Side-chain replacements in a minibinder against chorismate mutase

The target was a chorismate mutase from Rhodobacterales, an enzyme that converts chorismate to prephenate in aromatic amino acid biosynthesis.

Target sequence: MTRPGRDETGLHPVPPGEARSLDDIRAGIDGIDRRIIELLALRLAYVHRAADFKSDLGSVPAPERVRAMLDDRAEWAGFVGLSPDFIAPLFAQISEWFIRQQIAHWPDRNPVASESKPDPTPAPGADNRRDAP

Starting binder, 93 residues: SFMKELDEILIEEWKIMVKEMKKGILKSEEEIQKKGEKIAKKIKKRFENFLKGHHRFRKWYRKKFNNIMIDFKHNVKMAPAILEYRKRKRAWQ

Computed backbone of the complex, before any changes:
């Protein structure tokens, strides 16, 4: 077998405990960072769609939802051993940038509510019913 | 309650600021920040005067007030993006 944790494309990272060089670690970090960026792009798609369900531009900043989200993210950080003092400001920055993108994306027309009624499917935790992404 | 009244005032002031941005009355980030600071200062004065007469539960009142102010300041922080959206709309007319 060639290097552990790499496939033929070189995109499968070696687990941290199996790394044998700094190059292995850097490849793993690069792989994780690509996945993080892809997830942020997906998050942007959800944030753009959230604008379709809001009635006016003044509701987009959604401060109560942001406060709840930051509390939840700090809690999630603690669960996995990451500092809330790092994660909470990180997600504050993420939420503020994405709110700006939602405002910039804001449609000129009425919200989408008239096309079809979405099913009120219950979802755990952070759902769209709190008037925020 | 007094805390609910403060919250409602700040929500209404935010709605007014959005309308003023739409109408072109608030035209710049500097004007937005100055108006937000004046509103926050007035509300803080009312809260501190209220607190002088209410020694019981001071920590609870301060926590509620902090959340109310965080929410208003968050709205004001996002307001320049609303102003910029409106400027782009006018440029196309």

The site spanned two largely helical stretches of the target, one around Leu57, Gly58, Pro61, Pro63 and Val66, the other around Ile99, Ile103 and Trp106. Among these mostly nonpolar residues lay the charged Glu64, Arg67 and Glu96. The binder rested its third helix across both stretches, while its first helix met target Gly58. All structures and binding outcomes here were computed, not measured. Each variant was made from the working design, meaning the best one up to that point.

1. The first replacement was isoleucine 82 to phenylalanine, in the binder's third helix, where the isoleucine lay against target Leu57 and Ile103. Judged against the working design, it made no appreciable difference to predicted binding, and isoleucine stayed. The ring kept those contacts and reached target Gly58 and Pro61, but the pose shifted, perhaps offsetting the extra packing.

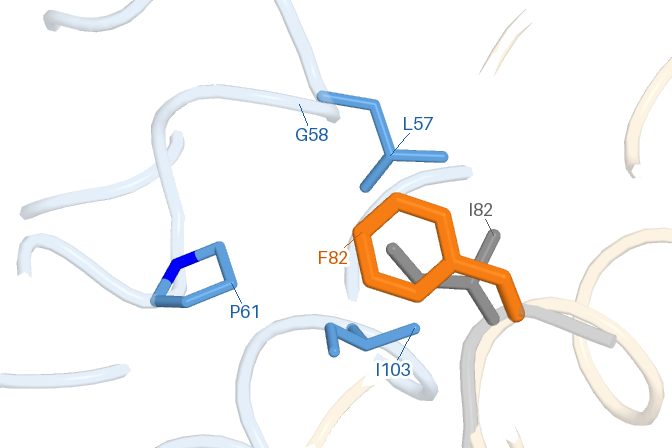
Isoleucine 82 (gray) to phenylalanine (orange), with target Leu57, Gly58, Pro61 and Ile103 in blue and the old binder laid onto the new pose. Each close-up shows one of several predicted models, with close polar atoms joined by dashes; only those that persist from model to model count as bonds in the text.

2. This variant combined asparagine 67 to glutamate, isoleucine 70 to glutamate and lysine 89 to asparagine, all in the third helix. Asn67 rested on target Arg67, Ile70 grazed it, and Lys89 had no regular partner. Once these were introduced, predicted binding became far weaker, and they were dropped. No reliable pose emerged, so the cause could not be assigned, but placing acids near an arginine was evidently not enough.

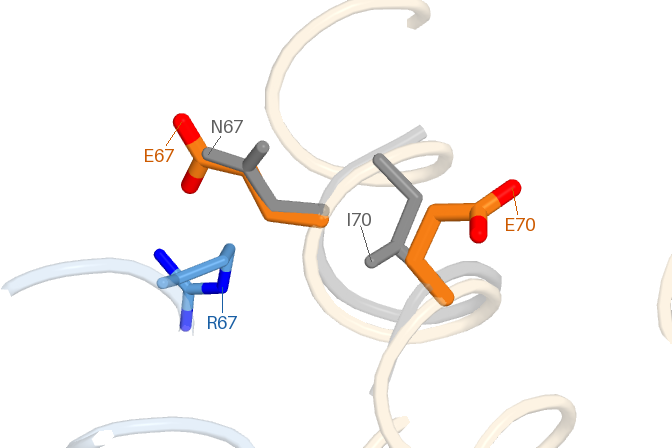
Asparagine 67 and isoleucine 70 to glutamate, overlaid on the earlier pose beside target Arg67.

3. Tryptophan 92 to lysine altered the end of the third helix, where the tryptophan made no lasting target contact. In this variant, the binder's modelled hold was stronger, and it became the working design. The lysine made no lasting contact either, so the interface did not explain the gain.

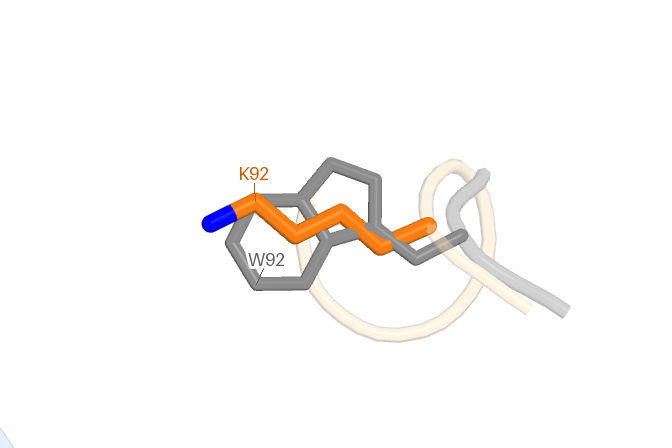
Tryptophan 92 to lysine, with no target residue near enough to draw.

4. Asparagine 75 to aspartate changed a third-helix residue that sat against target Pro63. Assessed against the working design, its computed binding was far worse, and it was set aside. The binder had no well-defined pose. Since the two side chains are almost the same size, the likely problem was a negative charge against a nonpolar proline ring.

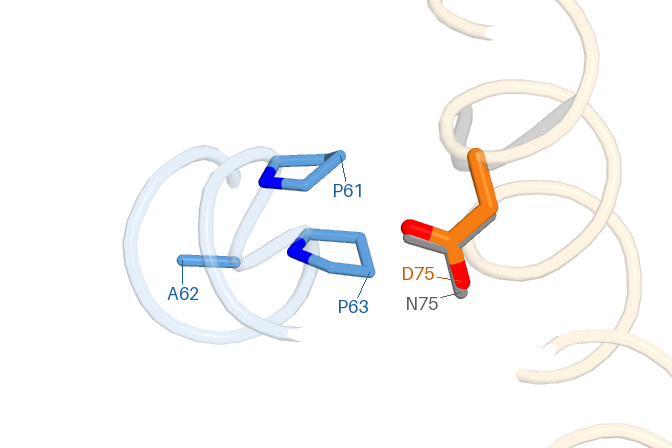
Asparagine 75 to aspartate, with target Pro61, Ala62 and Pro63.

5. Histidine 74 to valine replaced a third-helix residue that hydrogen-bonded to the backbone of target Pro61 and nestled among Pro61, Pro63 and Val66. By prediction, this left the binder holding far less tightly, so histidine was kept. The complex could not be placed with confidence. Valine's short, branched side chain cannot form that hydrogen bond and probably filled the space poorly.

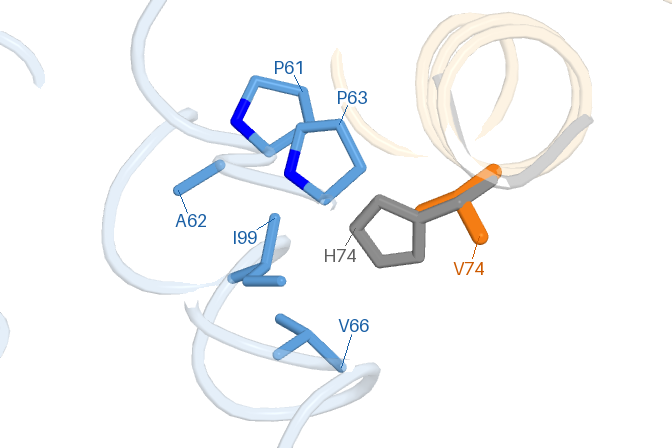
Histidine 74 to valine, overlaid on the earlier pose with target Pro61, Pro63, Val66 and Ile99.

6. Next came lysine 77 to arginine, at a third-helix position that leaned on target Glu96 and formed a salt bridge with it. Relative to the working design, predicted affinity was essentially neither raised nor lowered, and lysine remained. Arginine reproduced both the packing and the salt bridge, suggesting that either long, positive side chain would serve.

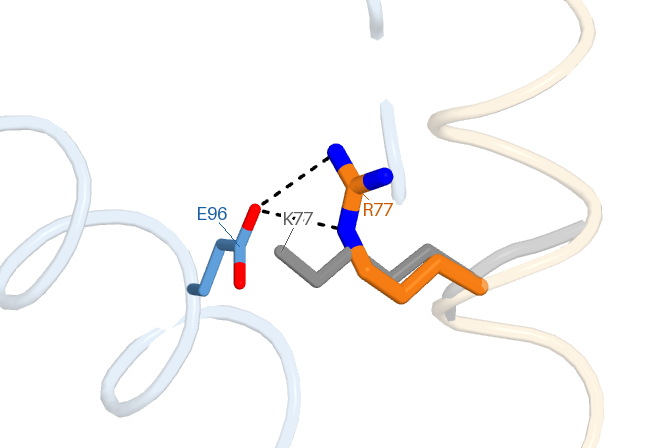
Lysine 77 to arginine, with target Glu96.

7. Asparagine 75 to leucine returned to the binder residue beside target Pro63. Compared with the working design, it diminished predicted binding and was not retained. Leucine touched target Pro61 as well as Pro63, so lost contact was not the explanation. Taken with the aspartate result, this suggested a preference for a compact side chain that was polar but uncharged.

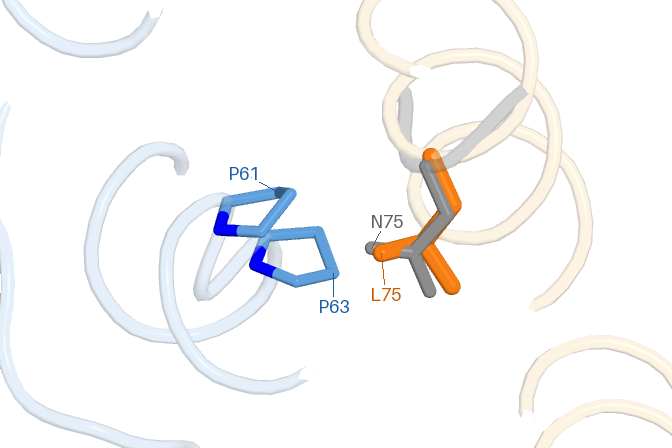
Asparagine 75 to leucine, with target Pro61 and Pro63.

8. Aspartate 71 to tryptophan replaced a third-helix residue that lay on target Pro63 and formed a salt bridge with Arg67, while sitting near the like charge of Glu64. With tryptophan in place, the design became a far weaker binder in the model and was discarded. No dependable pose was found. Losing the salt bridge and adding bulk probably outweighed any relief from repulsion.

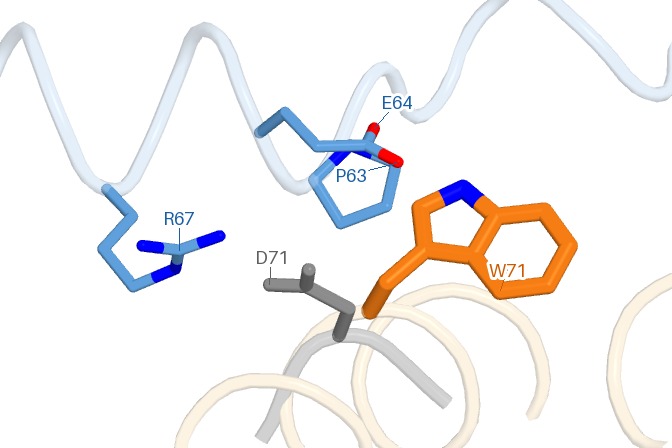
Aspartate 71 to tryptophan, overlaid on the earlier pose with target Pro63, Glu64 and Arg67.

9. This variant joined aspartate 71 to tryptophan with lysine 77 to threonine and isoleucine 82 to tryptophan. The aspartate and lysine had paired with target Arg67 and Glu96, respectively, and the isoleucine touched target Leu57 and Ile103. Its predicted hold was far weaker, and the working design stood. The pose was uncertain. The replacement at 71 had been very damaging alone, so little could be inferred about the others.

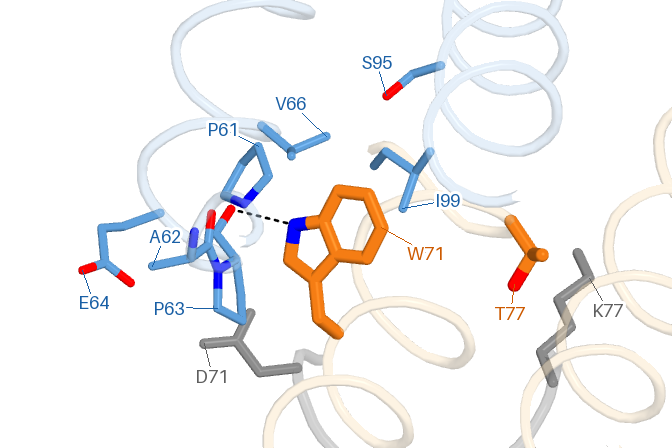
Aspartate 71 to tryptophan and lysine 77 to threonine, with target residues including Pro61, Pro63, Glu64 and Ile99.

10. Isoleucine 70 to tryptophan enlarged a third-helix residue that only brushed target Arg67. When the variant was weighed against the working design, its computed binding was better, and it was carried forward. The tryptophan lay against target Pro63, Val66 and Arg67. Its broad indole ring probably covered nonpolar surface that isoleucine had been too short to reach.

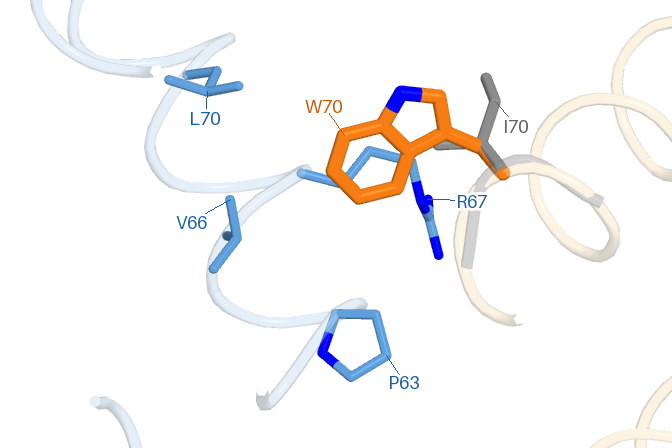
Isoleucine 70 to tryptophan, with target Pro63, Val66, Arg67 and Leu70.

11. Aspartate 71 to histidine, histidine 74 to asparagine and tyrosine 85 to arginine were made together in the third helix. The original residues supplied, in order, the salt bridge to target Arg67, the hydrogen bond to Pro61, and packing against Leu57 and Trp106. The variant was expected to bind far less tightly and was dropped. It had no trustworthy pose, and disturbing any of these interactions could have been responsible.

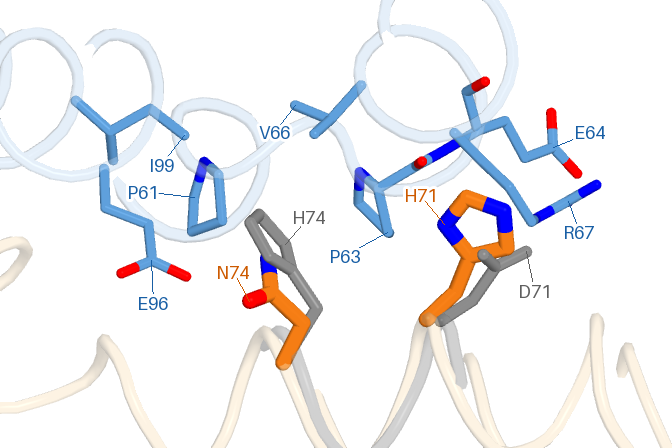
Aspartate 71 to histidine and histidine 74 to asparagine, overlaid on the earlier pose with target residues including Pro61, Pro63, Val66 and Arg67.

12. Lysine 77 to phenylalanine revisited the binder's salt-bridge partner for target Glu96. Relative to the working design, predicted affinity was sharply lowered, and lysine stayed. The model settled on no clear pose. Because arginine had been tolerated here, the likeliest reason was the loss of positive charge, which would leave the glutamate facing a nonpolar ring.

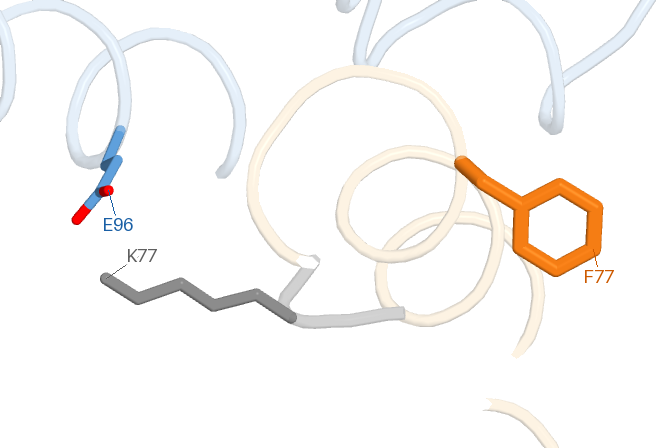
Lysine 77 to phenylalanine, overlaid on the earlier pose with target Glu96.

13. Valine 18 to serine changed a first-helix residue that rested on target Gly58. Judged against the working design, it greatly diminished predicted binding and was rejected. Serine made no persistent contact, and the pose shifted. Binder Trp14 lost its packing and backbone hydrogen bond with target Gly58, and binder Ala81 lost a contact it had by then with target Arg100. A nonpolar side chain at 18 seemed to help seat the whole binder.

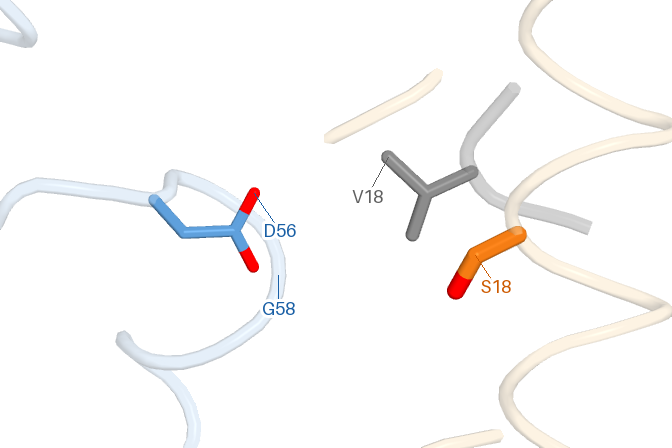
Valine 18 to serine, with target Asp56 and Gly58.

14. Arginine 88 to proline fell late in the third helix, where the working design's arginine hydrogen-bonded to the backbone of target Ala104. Once proline was introduced, modelled binding became weaker, so arginine was kept. Proline had no stable target contact. Besides removing the hydrogen bond, it may have distorted the helix, since it lacks a backbone amide hydrogen.

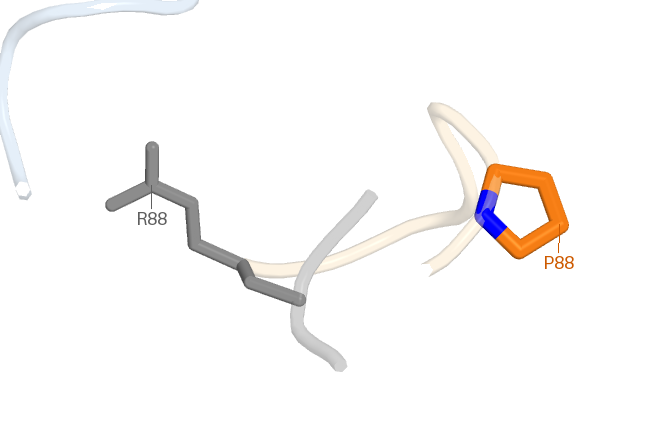
Arginine 88 to proline, with the old binder laid onto the new pose and no target residue near enough to draw.

15. Asparagine 67 to tryptophan altered the binder residue that met target Arg67 at one end of the interface. In this variant, the predicted hold was far weaker, and asparagine remained. There was no reliable pose to inspect. The indole may simply have been too large here, although it had fitted one helical turn away at position 70.

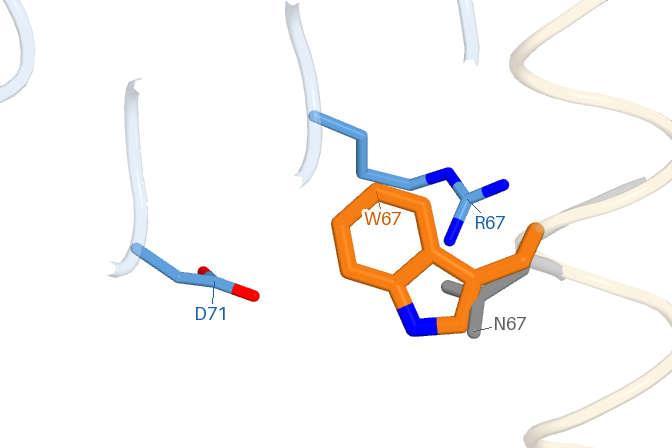
Binder asparagine 67 to tryptophan, overlaid on the earlier pose with the target's Arg67 and Asp71.

16. Alanine 81 to leucine enlarged a third-helix residue that sat against target Arg100 and Ile103. Set beside the working design, its computed binding was judged far worse, and it was not kept. The binder's placement became uncertain. The helices probably approached closely enough here to admit a methyl group but not a leucine.

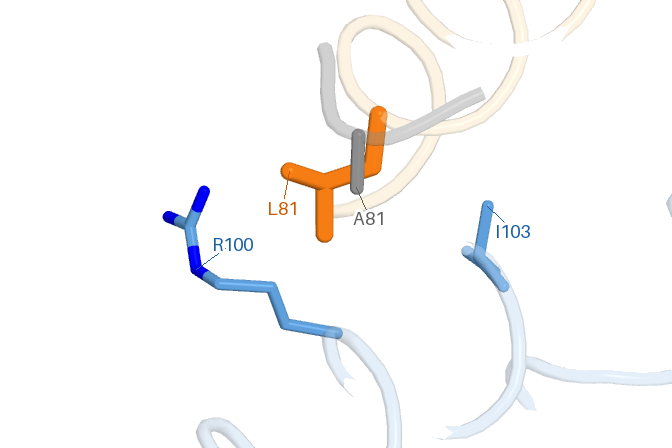
Alanine 81 to leucine, with target Arg100 and Ile103.

17. This variant combined isoleucine 11 to lysine and valine 18 to leucine in the first helix with arginine 86 to tyrosine in the third. Only the valine had a consistent partner, target Gly58. Together they were predicted to leave the binder holding more tightly, and this became the working design. Lys11 formed a salt bridge with target Glu64, Leu18 stayed on Gly58, and Tyr86 reached target Leu57. Binder Trp14 lost its packing on Gly58 but kept its hydrogen bond. Both the new charge pair and the added nonpolar contact could have helped, but no replacement was tested alone.

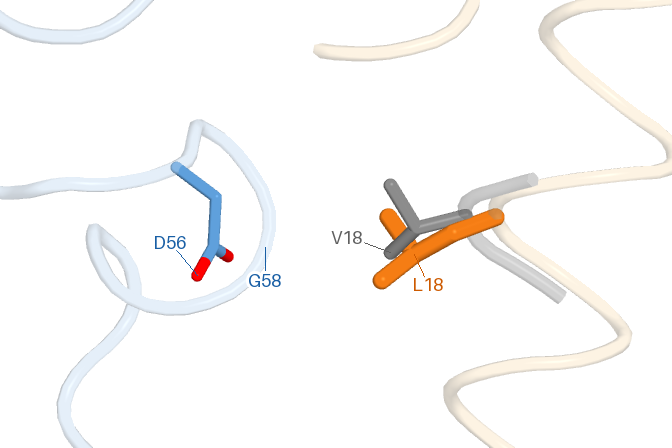
Valine 18 to leucine, with target Asp56 and Gly58.

18. Glycine 53 to histidine lay in the binder's second helix, where the glycine had no sustained target contact. Relative to the working design, predicted affinity was about the same, and glycine stayed. Histidine did not engage the target either, which probably explained why it mattered so little.

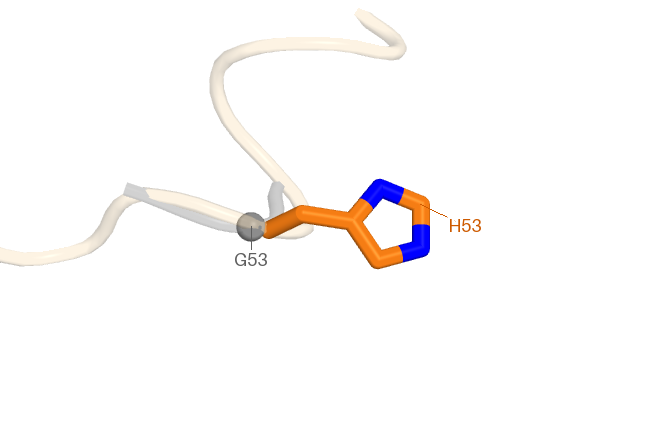
Glycine 53 to histidine, with no target residue near enough to draw.

The best design overall was variant 17, whose predicted binding was far better than that of the start. It carried isoleucine 11 to lysine, valine 18 to leucine, isoleucine 70 to tryptophan, arginine 86 to tyrosine and tryptophan 92 to lysine, and its interface was modelled with confidence.

Final sequence: SFMKELDEILKEEWKIMLKEMKKGILKSEEEIQKKGEKIAKKIKKRFENFLKGHHRFRKWYRKKFNNIMWDFKHNVKMAPAILEYYKRKRAKQ

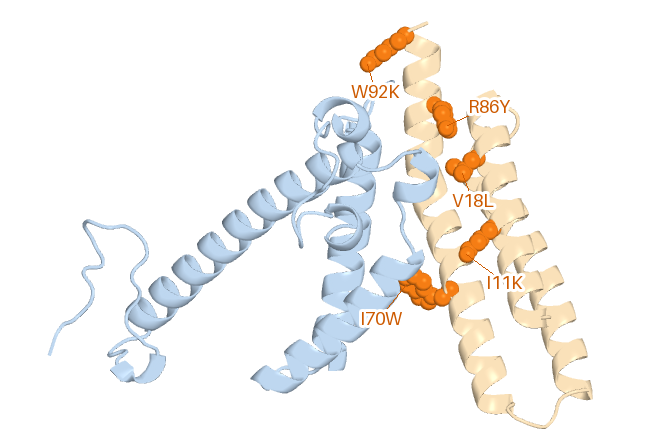
The whole final complex, with the target pale blue, the binder pale orange and side chains that differ from the start as orange spheres.

The predictions favored a third helix that covered the target's nonpolar surface and matched the charges beside it. Around target Pro61, Pro63 and Val66, that meant a large aromatic at binder position 70, a hydrogen-bonding histidine at 74 and a neutral asparagine at 75. On either side, they favored aspartate at 71 for target Arg67 and lysine or arginine at 77 for target Glu96. Farther along, they favored a small residue at 81 and accepted isoleucine or phenylalanine at 82. Binder Met78 and Tyr85 completed this face, though neither was varied alone.

In the first helix, the predictions favored a nonpolar residue at 18, beside the hydrogen bond from binder Trp14 to target Gly58. Binder Lys11, Leu18 and Tyr86 were supported only as a set, and Lys92 helped for no visible reason. The choices to avoid were bulk at 67, 71 or 81, valine at 74, aspartate or leucine at 75, loss of the positive charge at 77, serine at 18 and proline at 88.